Side-chain swaps in a minibinder against the protease Prp

A cysteine midway along a helix marked the centre of the site on the target, the ribosomal processing cysteine protease Prp. The binder was a helical miniprotein of 63 residues. Every structure and binding outcome described here was predicted by computation, and none was measured.

Target sequence: MINVEITERSIRLSGHACRKASDGIDRACAAVSALTCSLINSLQDLTHDRVQAMAESGMTVIRWENLSDGGKLLVDSWFLGLTDVNREYNCIEFQK

Starting binder: SKLSDYEIAVLVAYAAYLAALAARGKRPTPEQRARHRRNFALVTGLSPEEVNRIYDRVEARLQ

Each variant was made from the baseline, meaning the best design up to that point, and compared with it.

Carrying Q32Y+T44F, the binder was impaired in predicted binding relative to the starting baseline. On binder helix 2, Q32 had rested against target D45, while T44 only grazed target S33. The variant could not be placed on the target with confidence. Either aromatic ring may have crowded the interface.

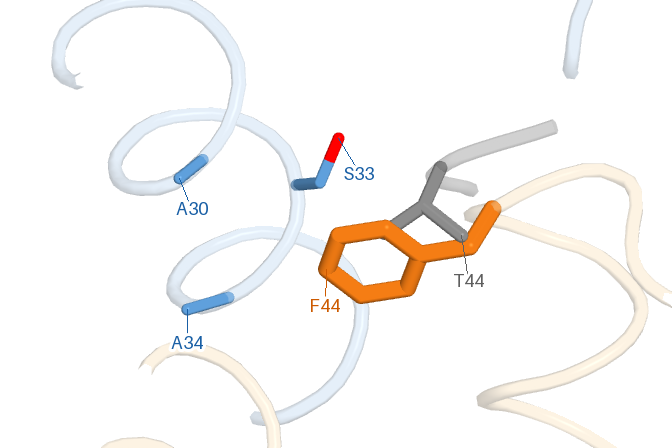
T44F near target A30, S33 and A34, with the old side chain in gray, the new one in orange and target residues in blue. The close-ups each come from a single predicted structure, whose polar contacts are dashed; a bond that most other predictions lack is treated as absent in the text.

When introduced into the binder, A9R+F40V weakened modelled binding. A9 on binder helix 1 had touched target A34, and F40 on helix 2 had covered the central cysteine, target C37. No reliable binding arrangement emerged. Arginine plausibly needed more room than was available, and valine may have been too short to replace the ring.

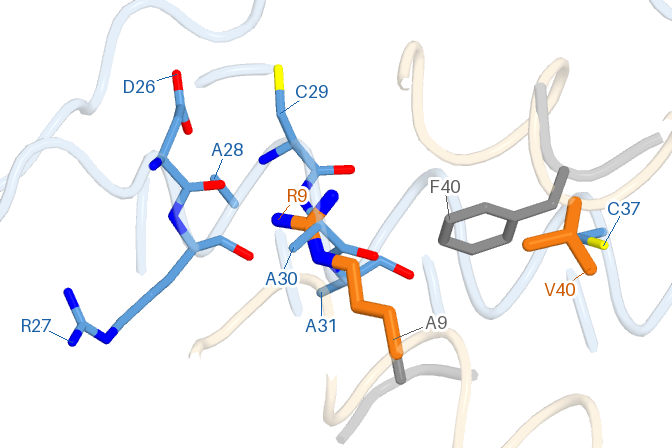
A9R+F40V laid onto the earlier design's pose, with target D26 through A31 and C37.

With A9G+L42I, the design was predicted to bind about as well as the baseline, and the swaps were not kept. Binder G9 only brushed target A34. I42 retained target A53, M54 and a backbone hydrogen bond to T60, but stopped packing against A55 and T60. New contacts may have compensated: binder Y17 reached target L46, H36 hydrogen-bonded to target D45, and V43 met target C37.

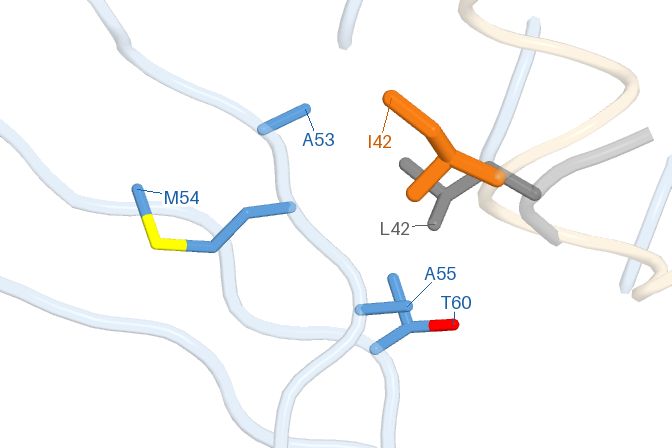
L42I beside target A53, M54, A55 and T60.

Computed binding strength for A9T+R35D was lower than for the baseline. R35 on binder helix 2 had formed a hydrogen bond to target Q44 and a salt bridge with target D45. The variant's position was uncertain, but aspartate would be expected to turn that attraction into repulsion. The branched threonine may also have fitted poorly against target A34.

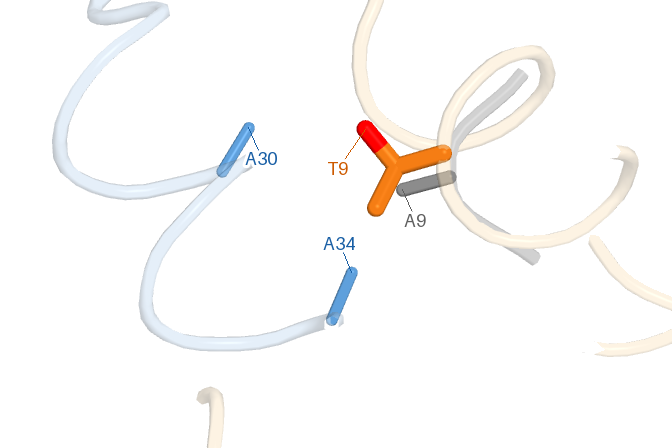
A9T beside target A30 and A34.

With R38Q+L42E, the binder was expected to bind less tightly. Binder R38 had made no lasting contact, whereas L42 had lain across target strand residues A53, M54, A55 and T60. Placing a charge on that largely nonpolar patch was the likelier problem, although there was no dependable model of the complex to confirm it.

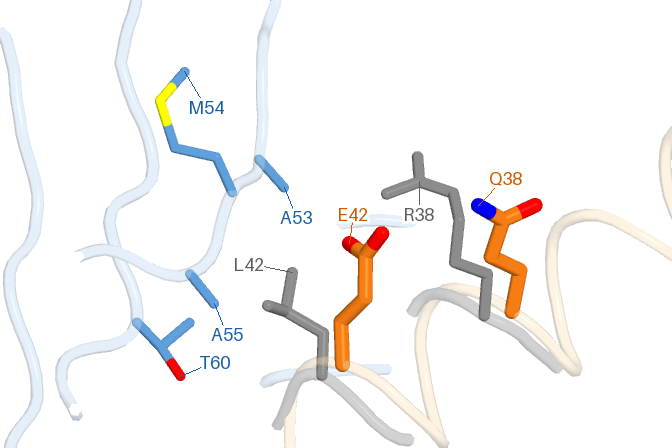
L42E+R38Q with target A53, M54, A55 and T60.

Carrying F40M+V43M, the binder was greatly impaired in predicted binding. Both swaps fell where binder helix 2 met the target helix, with F40 against target C37 and V43 against target S33 and T36. The variant found no convincing fit. Methionine preserved the nonpolar character, so side-chain shape and rigidity probably mattered at one or both positions.

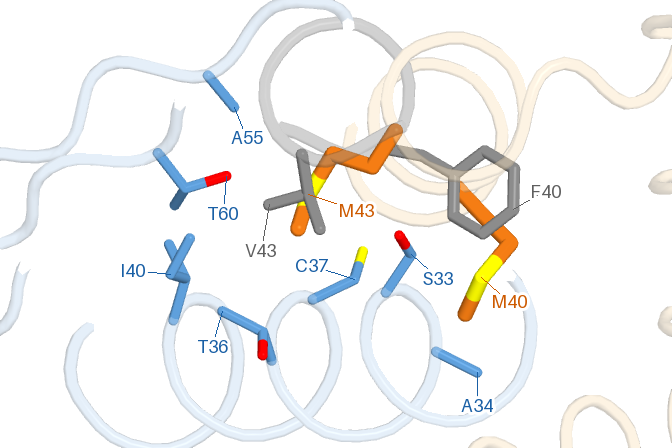
V43M+F40M among target S33, A34, T36, C37 and I40.

Introducing Y6H+H36Y weakened modelled binding. On binder helix 1, Y6 had grazed target C29, and H6 held no steady contact. Binder Y36 leaned on target C37 and N41 but lacked the histidine's hydrogen bond to N41. Elsewhere, binder V43 gained target C37, A9 lost target A34, and D5 came near the like charge of target D26. The added packing apparently did not offset the other changes.

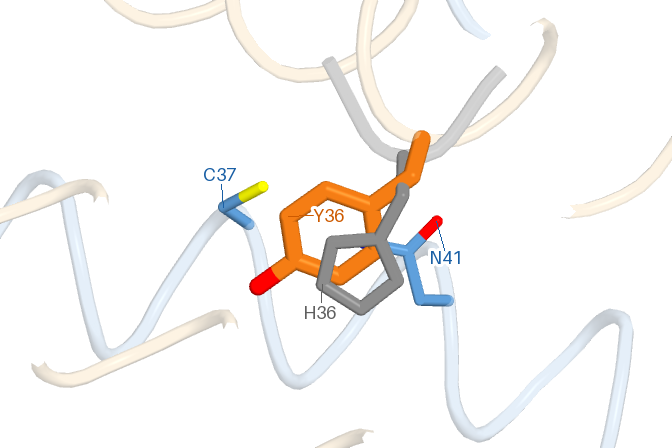
H36Y beside target C37 and N41.

With N39E+L42W, the design was predicted to be a far weaker binder than the baseline. N39 on binder helix 2 had touched target I40 and hydrogen-bonded to target N41 and Q44. A charged glutamate side chain cannot donate hydrogen bonds as an amide does, and tryptophan may have been too bulky for the strand patch. With no trustworthy placement of the variant, either explanation remained possible.

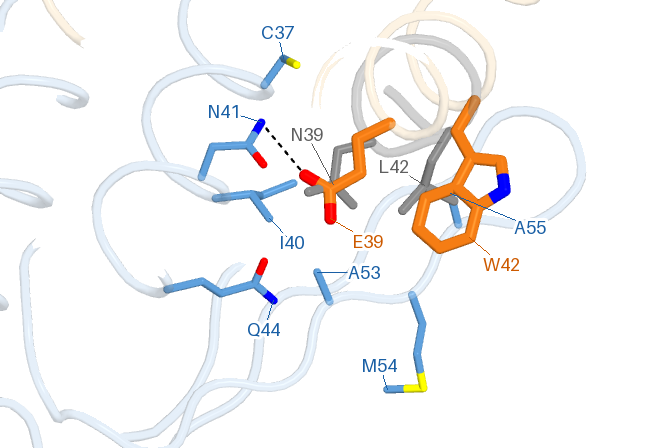
N39E+L42W with target I40, N41, Q44 and A53 through A55.

Computed binding strength for R27E+L46M was higher than for the baseline, and this variant became the new baseline. Both binder positions lay in loops, without steady target contact before or after. Binder Q32 gained a hydrogen bond to target D45 and R35 settled against target Q44, while A9 lost target A34 and L42 lost its backbone hydrogen bond to target T60. These mixed shifts did not clearly explain the gain.

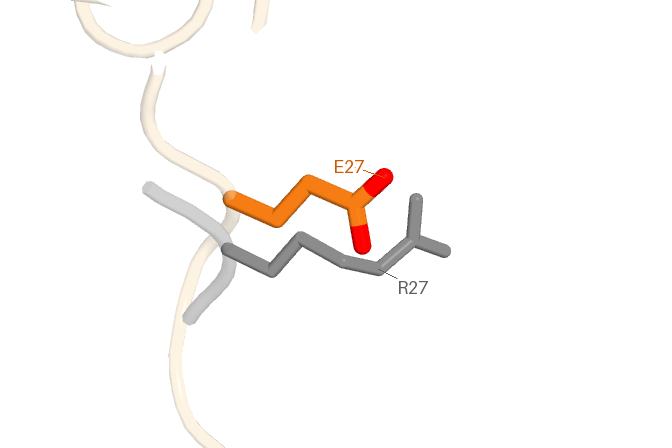
Binder swap R27E, with no target residue close enough to be drawn.

With H36F+N39R, the binder was expected to bind much less tightly. Binder H36 and N39 had both hydrogen-bonded to target N41, and the variant had no well-defined position on the target. Phenylalanine offered no polar group, and arginine was probably too long to stand in for the short amide.

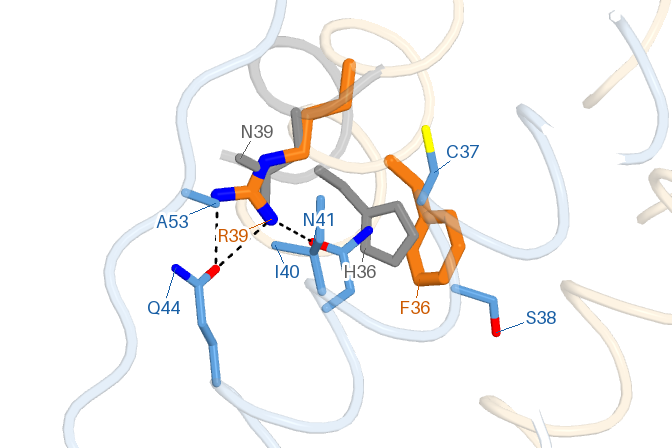
N39R+H36F near target C37, S38, I40, N41 and Q44.

Carrying P28A+N52D, the binder was improved in predicted binding, and both swaps joined the baseline. Neither binder position 28, in a loop, nor 52, on helix 3, held a steady contact in either form. Binder Y17 gained packing against target N41, and Q32 gave up its hydrogen bond to target D45. An indirect effect through the binder's fold was possible, but the contacts left the cause open.

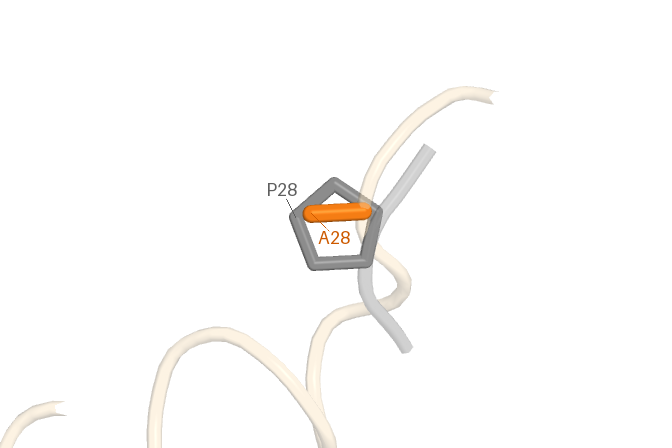
P28A, with no target residue near enough to appear.

When introduced into this baseline, D5V+F40I severely impaired modelled binding. By then D5, on binder helix 1, lay against target R27 and formed a salt bridge with it, despite the nearby acid of target D26. Valine removed that charge, while isoleucine replaced the flat ring on target C37 with a branched side chain. Either loss could explain why no reliable complex emerged.

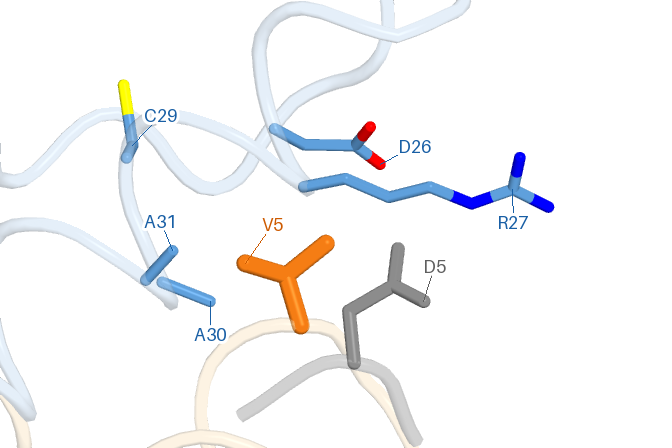
D5V laid onto the earlier design's pose, with target D26, R27, C29, A30 and A31.

With Y6L+L42K, the design was predicted to be a weaker binder. In the baseline, binder Y6 touched target R19, C29 and A30 and hydrogen-bonded to the backbone of target C18; leucine kept only A30. Binder K42 exchanged packing on target A53 and M54 for a hydrogen bond to the A53 backbone. Binder L21 replaced R24 against target L46, and F40 reached target S33, but the packing lost at the swapped positions seemed to count for more.

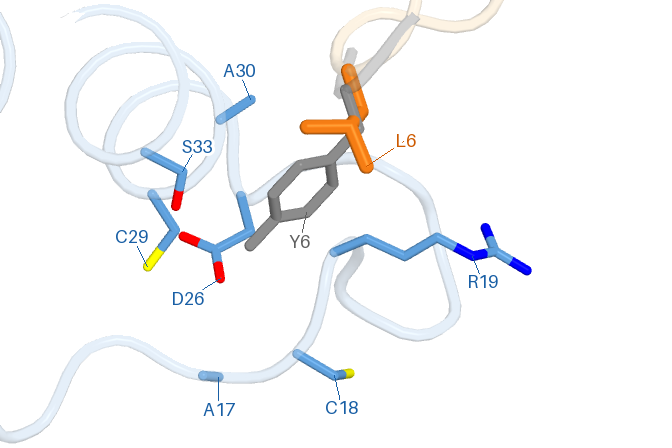
Y6L among target C18, R19, D26, C29 and A30.

Computed binding strength for A15G+R33K was higher than for the baseline, so both swaps were carried forward. Binder positions 15, on helix 1, and 33, on helix 2, had no steady target contact before or after. Packing grew elsewhere: binder L21 met target L46, F40 met target S33, and H36 met target C37 while losing its hydrogen bond to target N41. The helices may have seated a little differently, though neither swap could be credited alone.

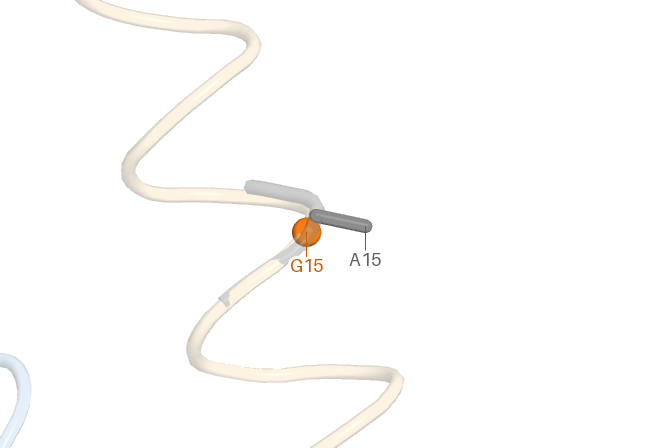
A15G, with no target residue within drawing distance.

With A9T+Y17K, the binder was expected to bind far less tightly. Y17 on binder helix 1 had lain against target N41 and D45 and hydrogen-bonded to D45. Lysine formed a salt bridge with that aspartate but left N41, and binder T9 touched target A34 where the baseline's alanine touched A30. Binder helix 2 gained contacts, yet D5 lost its packing on target R27 and Y6 lost target C29. This suggested that helix 1 had shifted, at a cost the new salt bridge could not cover.

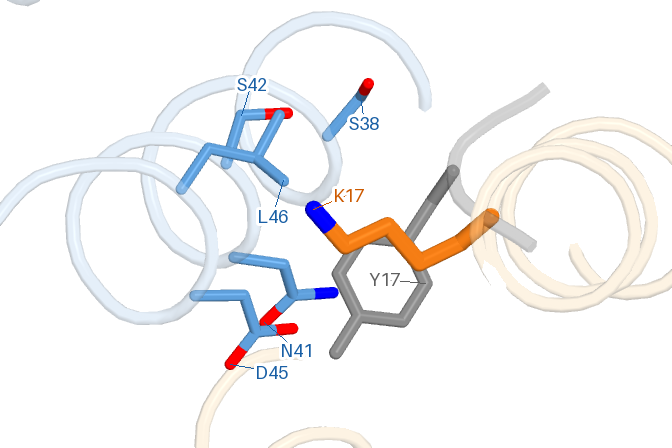
Y17K with target S38, N41, S42, D45 and L46.

Carrying Y6F+R57K, the binder was greatly impaired in predicted binding. Binder F6 kept target A30 but lost C29, while position 57 on helix 3 made no steady contact either way. Binder A9 and A13 came away from target A30 and A34, respectively, and D5 moved off the like charge of target D26. Helix 1 appeared to loosen, although the contacts did not fully explain so large a drop from such conservative swaps.

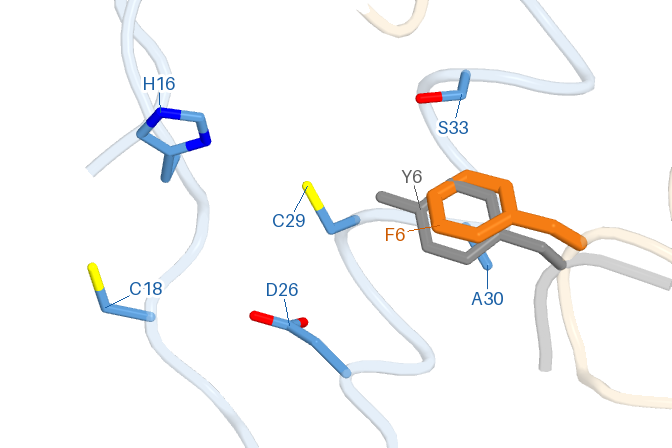
Y6F near target H16, C18, C29, A30 and S33.

Introducing Y6L+V43I had essentially no effect on modelled binding, and the baseline stayed as it was. Binder L6 touched target I25 and A30 in place of C29 and A30. Binder I43 kept target S33 and T36 and added C37 and I40, but lost a backbone hydrogen bond to target H16. Binder A13 also gained a backbone hydrogen bond to target S38, and L42 reached target A55. Gains may have balanced losses, and the tyrosine hydroxyl was evidently dispensable in this combination.

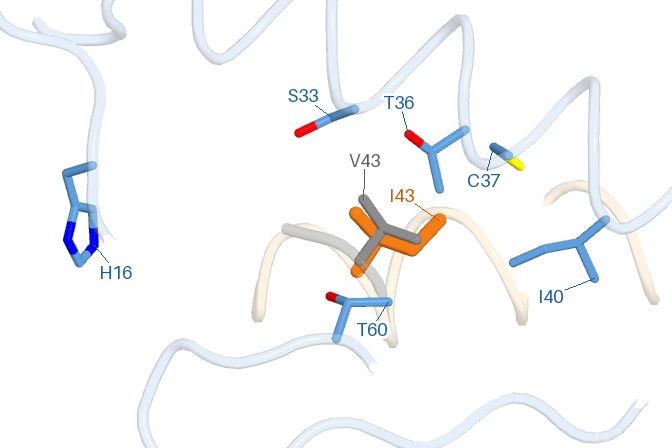
V43I among target H16, S33, T36, C37, I40 and T60.

With D5L+L42F, the design was predicted to be a much weaker binder than the baseline. Leucine could not keep binder D5's salt bridge with target R27, and phenylalanine brought a broad ring to the place where binder L42 had met target A53 and M54. The complex could not be modelled confidently, so lost charge and added bulk both remained candidates.

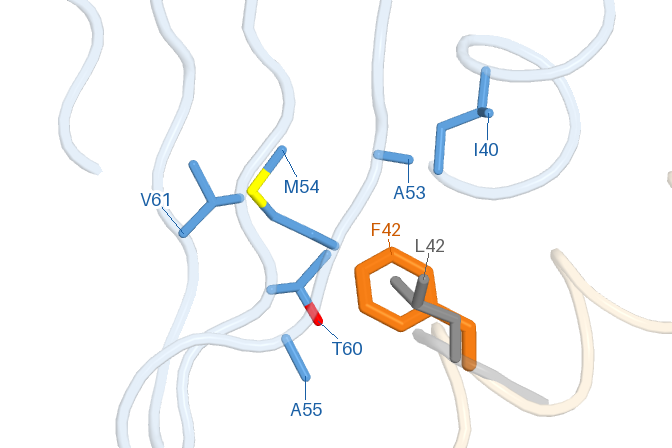
L42F with target I40, A53, M54, A55 and T60.

Computed binding strength for Q32N+H36D was far lower than for the baseline. The shorter binder N32 scarcely reached target D45. Binder D36 touched and hydrogen-bonded to target N41 but lost the histidine's contact with target C37, and F40 came off target A34. A bond to target N41 was therefore not sufficient. Reduced packing, or a new acid in the vicinity of target D45, may have outweighed it.

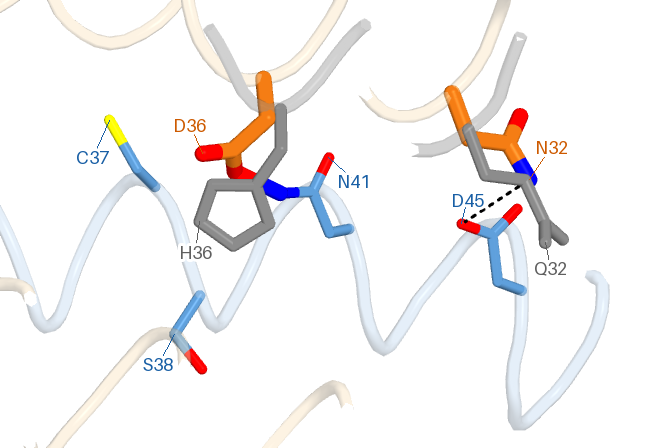
H36D+Q32N with target C37, S38, N41 and D45.

The best design overall carried R27E+L46M, P28A+N52D and A15G+R33K. It was predicted to bind far better than the starting binder, and its interface was modelled with confidence.

Final binder: SKLSDYEIAVLVAYGAYLAALAARGKEATPEQKARHRRNFALVTGMSPEEVDRIYDRVEARLQ

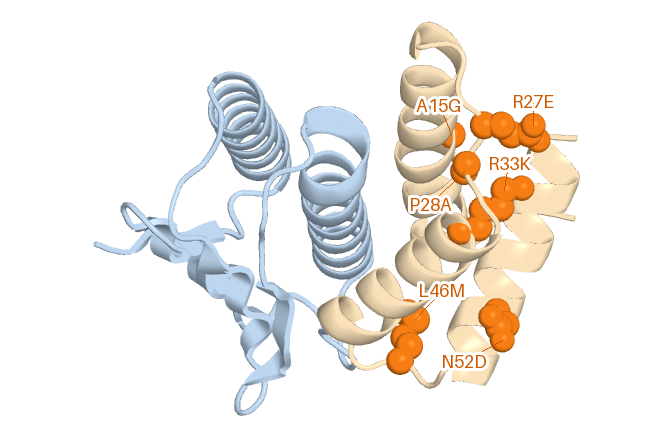
The whole final complex, with the target in pale blue, the binder in pale orange and side chains that differ from the start as orange spheres.

The predictions favored close packing along the target helix. Binder F40 covered target S33, A34 and C37, with H36 against target C37 and N41, and V43 against target S33 and T36. On binder helix 1, the small A9 and A13 met target A30 and A34, Y6 lay on target C29 and A30, and A20 and L21 met target L46. The strand patch at target A53 and M54 suited a medium aliphatic side chain at binder position 42. Isoleucine at binder 42 or 43, glycine at 9 and leucine at 6 were each tolerated in one pairing.

Around that packing, the predictions favored matched polar groups: an acid at binder 5 for target R27, arginine at 35 for target Q44 and D45, tyrosine at 17 and glutamine at 32 against target D45, and a short amide at 39 for target N41. They disfavored variants that replaced binder D5, H36, N39 or F40, enlarged A9, reversed the charge of R35, or made position 42 charged or aromatic, although pairing of the swaps left individual blame uncertain. Every predicted gain came from leaving the contacting side chains in place and changing positions that had no steady contact with the target.